User: The target is the HIT domain-containing protein from Patescibacteria group, and the binder is a nanobody numbered sequentially along its chain.
Target sequence: MENCIFCKIVKKEIPCVKVYEDENFLAFLDIEPVMDGHLLIIPKEHVVWMQDAEDETISEIFKLSKKLMHAQKISLGCDYVVISVVGKDVPHFHVHLIPRLLNDKFSNWPTKKYQGEEANKIAEKISSAL
Starting nanobody, the first reference: QVQLQESGGGLVQAGGSLRLSCAASGSVFSIFVMGWYRQAPGKEREFVAGIFEYGVITYADSVKGRFTISRDNDTVYLQMNSLKPEDTAVYYCAAHLVRREGGWRIETYWGQGTQVTVSS

In silico complex, binder last:
Amino acid sequence: MENCIFCKIVKKEIPCVKVYEDENFLAFLDIEPVMDGHLLIIPKEHVVWMQDAEDETISEIFKLSKKLMHAQKISLGCDYVVISVVGKDVPHFHVHLIPRLLNDKFSNWPTKKYQGEEANKIAEKISSAL
Amino acid sequence: QVQLQESGGGLVQAGGSLRLSCAASGSVFSIFVMGWYRQAPGKEREFVAGIFEYGVITYADSVKGRFTISRDNDTVYLQMNSLKPEDTAVYYCAAHLVRREGGWRIETYWGQGTQVTVSS
Repeated sequence: MENCIFCKIVKKEIPCVKVYEDENFLAFLDIEPVMDGHLLIIPKEHVVWMQDAEDETISEIFKLSKKLMHAQKISLGCDYVVISVVGKDVPHFHVHLIPRLLNDKFSNWPTKKYQGEEANKIAEKISSAL
Repeated sequence: QVQLQESGGGLVQAGGSLRLSCAASGSVFSIFVMGWYRQAPGKEREFVAGIFEYGVITYADSVKGRFTISRDNDTVYLQMNSLKPEDTAVYYCAAHLVRREGGWRIETYWGQGTQVTVSS
């Protein structure tokens, strides 16, 4: 919280390029975008991970994402918008909205292949922890 | 350990111009965003203009079209045109540093302020 850059942005202590704000949420441009119009949506309340957020917050941020994706498509002319939740760099729950073109040169995630029984064993480990 | 040195304040008549500058020294980490804030008597400090490391600029609505921020390395400038009595305030330079090791950590440094007085 004290050292969280997104909390400081909410408090207006650090500037942002704001796109949307309401009582509970703020959306602003990622300053190091993947593509033009790359947005970040955050709850104003400090929560580190998505799984730590209240169910209502999770529901509302995704409804807001839908609204913002529509605005991105209309205003930027992108073909679709990628939604991603990544928490490594800033420990404040944030949703990425990344505009994309069907033919853009941005590569997909690096991938690997499973070998032997790796896939089955991993699936079982995940299912067993539910 | 970051020191900010402001200059360029003063007295000017309404409609006039001033240029503020702020040099940062002693920084060990890249300065993520530098900016100007102002505080009029009896009011809270408010954001005026900011410029990010990569050159993205943002302004408060009250100064858009009149003020221009620019940056040269660790020195930031604020060109203030068409000044109004309402712009009278102490102007503070701020530098927001980000440590990216093990997650983003923010640290803010402030200058001592420079007085800008706009007479009618």
Everything here, structures and outcomes alike, is computed rather than measured: in silico binding predictions that rest on how a model scores the interface. First variant: is H96K an upgrade over the reference for binding?

Advisor: No, it's predicted to be a large downgrade. H96 sits in CDR3 and rests against the target's I14. With K96 the model doesn't settle on a binding pose it trusts, so there are no new contacts to read. A likely reason is that lysine swaps an aromatic ring for a flexible, charged chain beside a greasy isoleucine. The reference keeps H96.

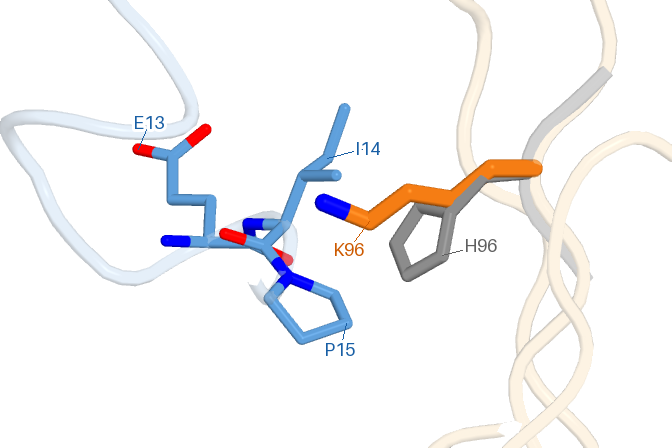
H96K laid onto the earlier design's pose, with the old side chain in gray, the new one in orange and target residues E13, I14 and P15 in blue. Here and below, any dashes link polar atoms that lie close in one sampled model; the text counts only contacts that most of the models share.

User: Take F52A and T58K together, both in CDR2. Is that a neutral change as far as binding goes?

Advisor: No, it's predicted to be strongly detrimental. In the reference, F52 covers the target's P15 and I31, and T58 also touches P15. The double variant yields no pose the model is sure of. Alanine gives up most of the phenylalanine's bulk, and lysine brings a charge to a nonpolar proline; either could plausibly hurt, and the pair can't say which matters more. The reference is unchanged.

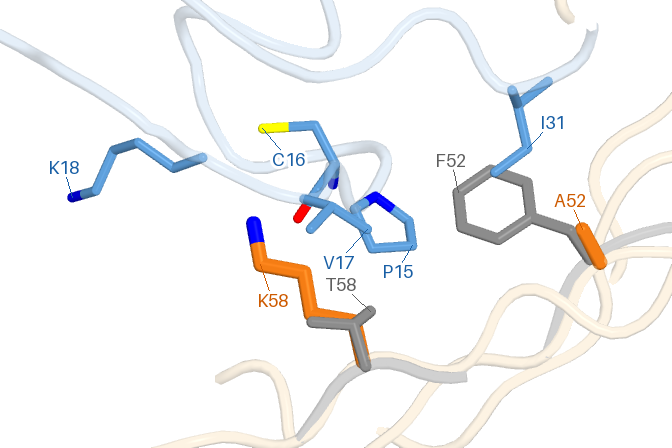
F52A and T58K laid onto the earlier design's pose, near target residues P15, C16, V17, K18 and I31.

User: What does V33L, in CDR1, do to the interaction with the target?

Advisor: Nothing notable; the interaction is predicted to hold. V33 lies against the target's P15, and L33 does the same. The binder's F52 loses its own contact with P15 in this model, though it isn't mutated. One nonpolar side chain replacing another probably explains why so little changes. With no gain, V33 stays in the reference.

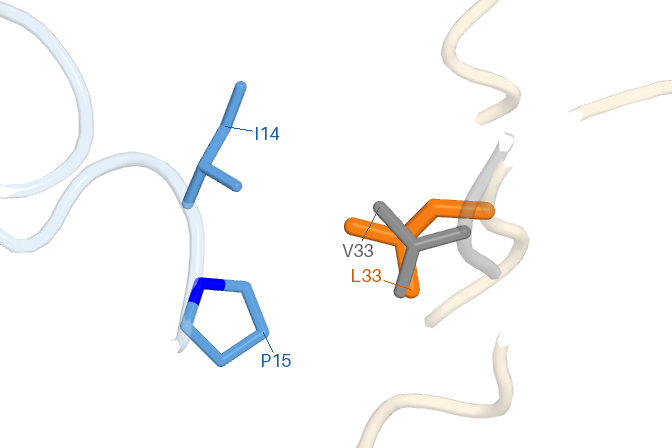
V33L beside target residues I14 and P15.

User: Back to CDR3 for H96V. Tighter or looser binding?

Advisor: Much looser, by prediction. The histidine's contact with the target's I14 can't be traced into the variant, because the model finds no placement it trusts. Valine is nonpolar, so it should tolerate I14 as a neighbor, but it is smaller than histidine and has no ring. That loss of size and aromaticity is the likely problem. H96 stays.

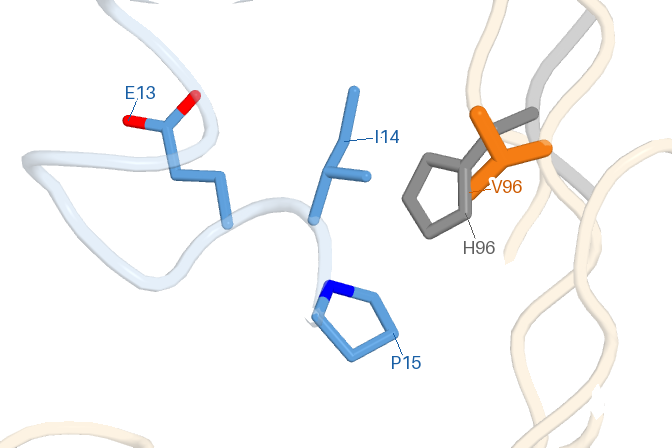
H96V near target residues E13, I14 and P15.

User: Is V56F, in CDR2, expected to be affinity-enhancing or affinity-reducing?

Advisor: Expected to be reducing, and by a wide margin. V56 sits against the target's I31. Phenylalanine is also nonpolar, so the character of the contact should suit it, yet the model loses confidence in the whole pose. The inference is size: the larger ring may not fit where valine does. The reference keeps V56.

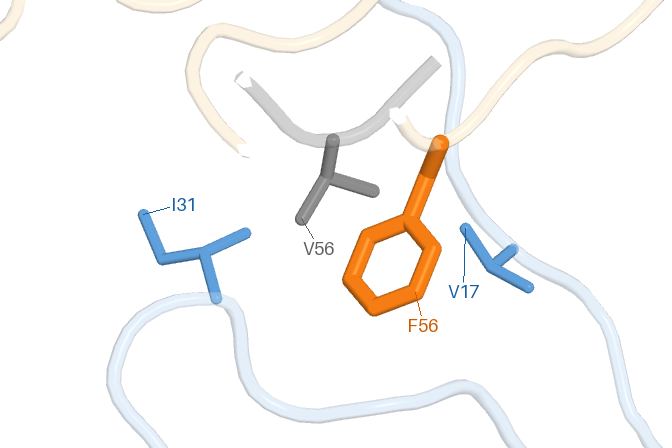
V56F near target residues V17 and I31.

User: Next, V98Q with I106T, both in CDR3. Is the pair an upgrade over the reference?

Advisor: No, it's a large predicted downgrade. I106 is a broad nonpolar contact, reaching the target's I5, K8 and I14, while V98 only grazes I5. Both mutations put a polar side chain where a nonpolar one was, and no reliable pose comes out. Losing I106's greasy surface is a reasonable suspect, but the two changes aren't separated. Neither is carried forward.

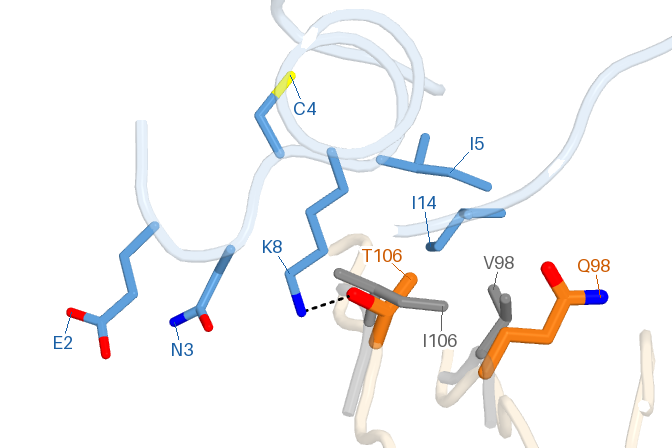
V98Q and I106T near target residues E2, N3, C4, I5, K8 and I14.

User: Now F32L in CDR1 plus R100Y in CDR3. Neutral for binding?

Advisor: No, it's predicted to be strongly detrimental. F32 packs against the target's I5 and I31, and R100 forms a salt bridge with the target's E32. The variant removes an aromatic ring and a positive charge at once, and the model no longer gives a dependable pose. Losing the charge pairing with E32 probably costs something, but the share due to each mutation is unknown. The reference still matches the starting design.

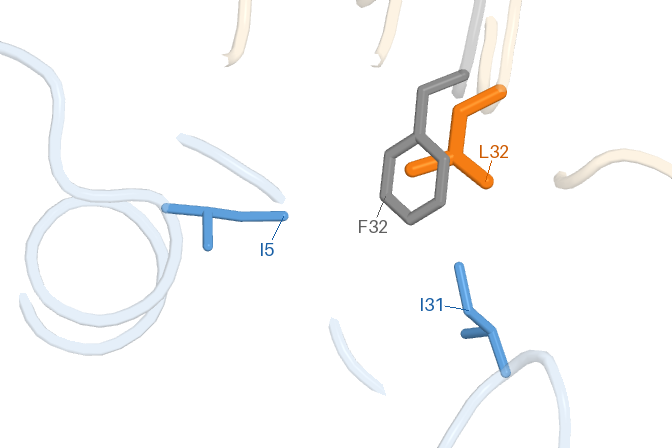
F32L, one of this variant's two mutations, near target residues I5 and I31.

User: What does T58V, in CDR2, do to the interaction?

Advisor: It's predicted to tighten it. T58 touches the target's P15; V58 keeps that contact and adds one with C16. Valine is close to threonine in size but lacks the hydroxyl, so it likely suits this nonpolar patch better. T58V joins the reference, and the next variant builds on it.

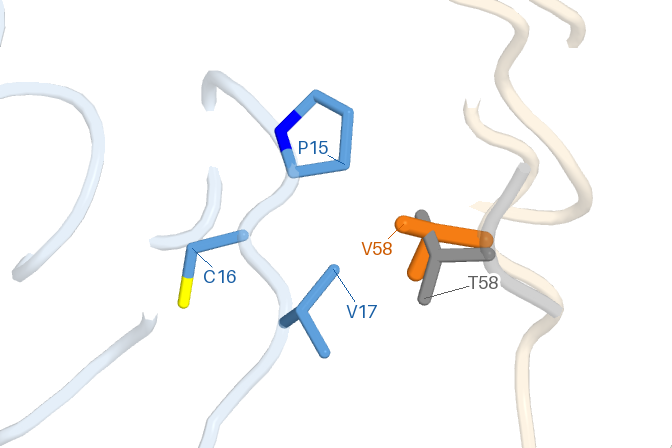
T58V near target residues P15, C16 and V17.

User: On that reference, R105K and I106V together in CDR3. Tighter or looser?

Advisor: Tighter, by prediction. R105 just brushes the target's N3, whereas K105 rests firmly against it. V106 keeps I106's contacts with I5, K8 and I14, and its backbone now hydrogen-bonds with the backbone of N3. In exchange, the binder's W104 loses a backbone hydrogen bond with the target's D89. Valine remains nonpolar, which probably helps preserve the contact, but the gain belongs to the pair. Both mutations enter the reference.

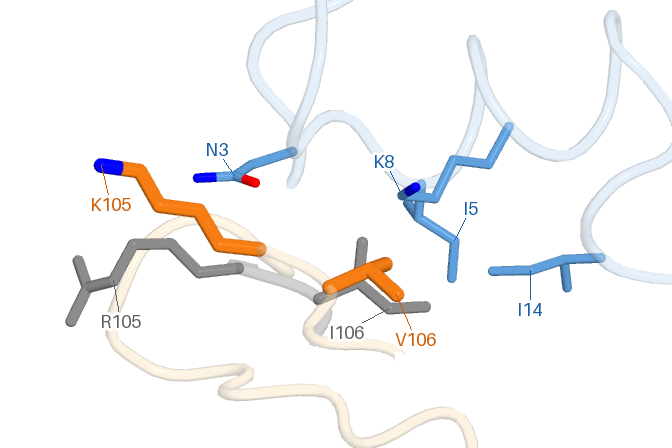
R105K and I106V near target residues N3, I5, K8 and I14.

User: Is H96F expected to be affinity-enhancing or affinity-reducing?

Advisor: Expected to be neither. F96 lies against the target's I14 just as H96 does. Both side chains are aromatic, which likely accounts for the even result and fits the large losses predicted for lysine and valine here. The reference retains H96.

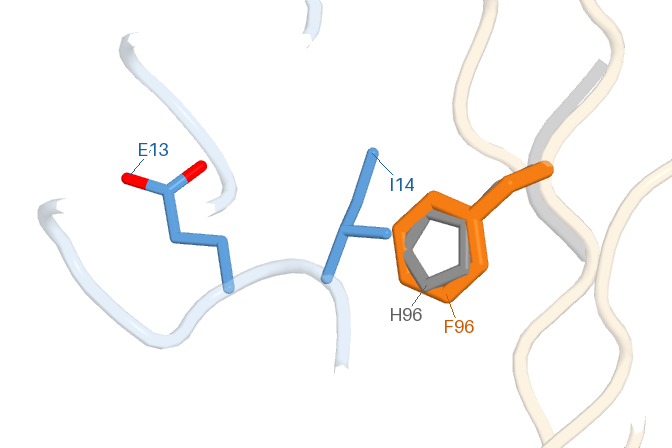
H96F near target residues E13 and I14.

User: And V33T in CDR1: an upgrade over the reference?

Advisor: No, it's a predicted downgrade, a plain one rather than a collapse. T33 still touches the target's P15, so the contact list alone doesn't show what is lost. The likely reason is polarity: threonine places a hydroxyl beside a nonpolar proline, where valine and leucine are both purely nonpolar. V33 stays.

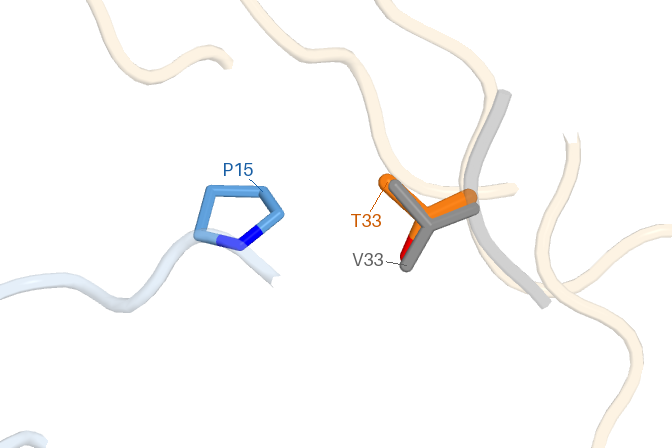
V33T beside target residue P15.

User: Is F32Y, also in CDR1, a neutral change as far as binding goes?

Advisor: Yes, it's predicted to be neutral. Y32 keeps F32's contact with the target's I5 but gives up the one with I31, and the binder's W104 no longer packs against E32. Despite those losses the prediction holds level. Keeping an aromatic ring may be what preserves it, though the contacts don't settle the matter. The reference keeps F32.

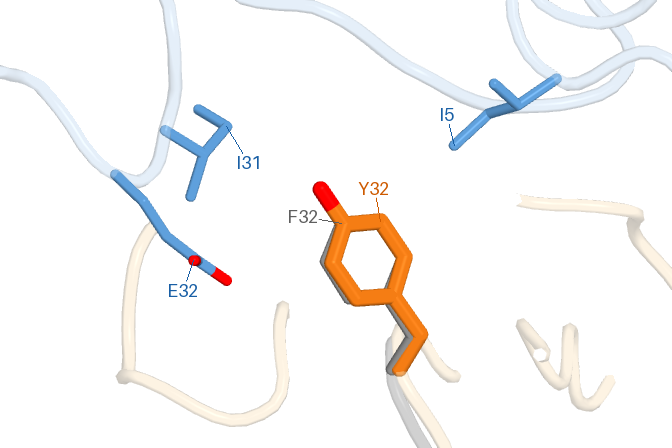
F32Y near target residues I5, I31 and E32.

User: What does G103P, in CDR3, do to the interaction?

Advisor: Nothing notable, according to the model. G103 skims the target's D89, V90 and P91, and P103 makes a fuller contact with P91. Next door, W104 regains its backbone hydrogen bond with D89 but loses its packing against I5 and E32. These gains and losses plausibly offset each other. G103 remains in the reference.

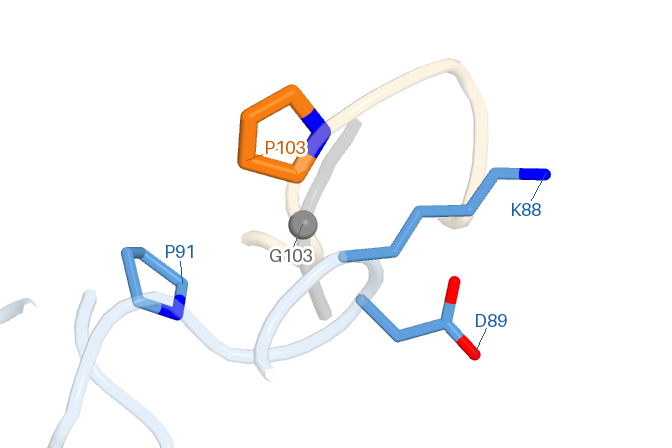
G103P near target residues K88, D89 and P91.

User: G50S, at the start of CDR2: tighter or looser?

Advisor: Much looser, by prediction. G50 scarcely meets the target's P15, while S50 packs against it, so the mutated position actually gains a contact. Elsewhere, the binder's Y37 loses its packing against E13. That seems a small change for so large a drop, and the contacts don't fully explain it. Glycine has no side chain, so even serine's modest bulk may be unwelcome. G50 stays.

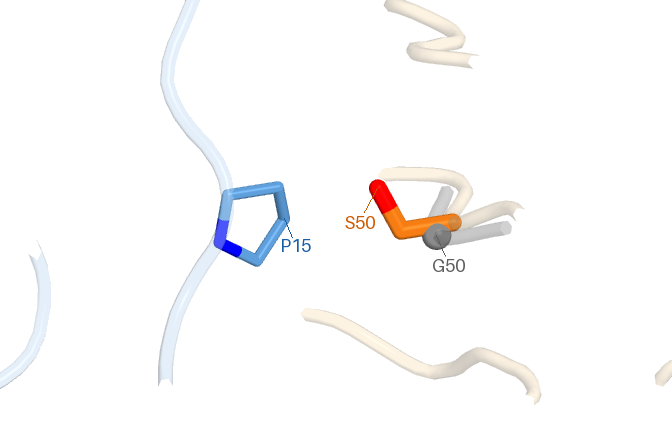
G50S beside target residue P15.

User: Is Y54N, in CDR2, expected to be affinity-enhancing or affinity-reducing?

Advisor: Expected to be enhancing. Y54 packs against the target's E32 and hydrogen-bonds to it. N54 gives that up, and its side chain hydrogen-bonds to the backbone of I31 instead. W104 also loses its packing on E32, and the binder's E53 now lies close to E32, two negative charges side by side. The gain comes despite these costs, perhaps because the smaller, polar asparagine suits the exposed backbone at I31. Y54N joins the reference.

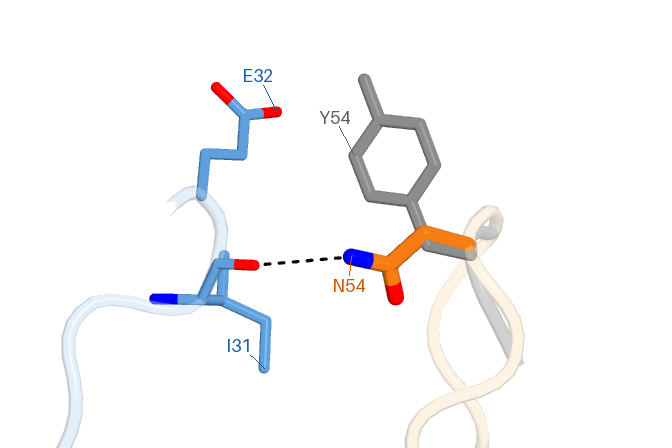
Y54N near target residues I31 and E32.

User: With N54 in place, E53Y in CDR2 and G102E in CDR3. Is the pair an upgrade over the reference?

Advisor: Yes, it's a predicted upgrade. Y53 replaces the like-charge clash between E53 and the target's E32 with a hydrogen bond and packing against that same residue. V58 also touches C16 in this pose. Neither G102 nor E102 has a steady target contact, so the visible changes favor E53Y as the source, but the two weren't modelled apart. Both are carried forward.

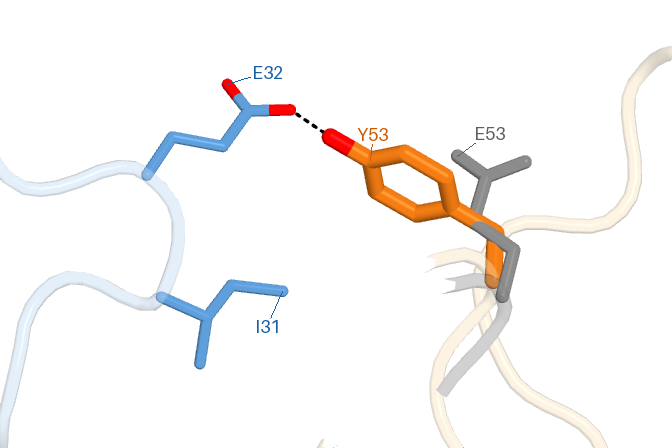
E53Y, one of this variant's two mutations, near target residues I31 and E32.

User: Which design comes out best overall, and what does it carry?

Advisor: The latest reference does. It combines E53Y, Y54N, T58V, G102E, R105K and I106V, and is predicted to be far better than the starting nanobody, with a confidently modelled interface.
Final nanobody: QVQLQESGGGLVQAGGSLRLSCAASGSVFSIFVMGWYRQAPGKEREFVAGIFYNGVIVYADSVKGRFTISRDNDTVYLQMNSLKPEDTAVYYCAAHLVRREEGWKVETYWGQGTQVTVSS

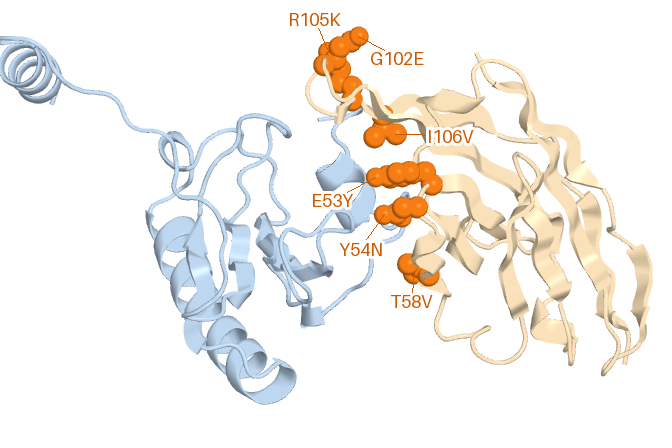
The whole final complex, with the target in pale blue, the binder in pale orange and the side chains that differ from the start as orange spheres.

User: So what does this target want from a binder?

Advisor: The predictions favor nonpolar contacts ringed by a few well-matched polar ones. Around the target's P15 and C16, position 58 does better with valine than threonine, and position 33 accepts valine or leucine but not threonine as readily. F52 covers P15 and I31; replacing it with alanine was modelled only alongside T58K, so its own importance is likely but unproven.

Near I14, position 96 favors an aromatic ring: histidine and phenylalanine come out level, while lysine and valine fall far behind. Position 106 seems to want an aliphatic side chain against I5, K8 and I14, though both of its mutations came with partners. At position 32, phenylalanine and tyrosine are about equal.

E32 calls for a positive charge or a hydrogen-bonding partner. R100 supplies the first and Y53 the second, though neither position was tested alone. N54 serves the backbone of I31.

Avoid added bulk at G50 and V56, negative charge facing E32, and polar or charged side chains against the proline and isoleucine patch.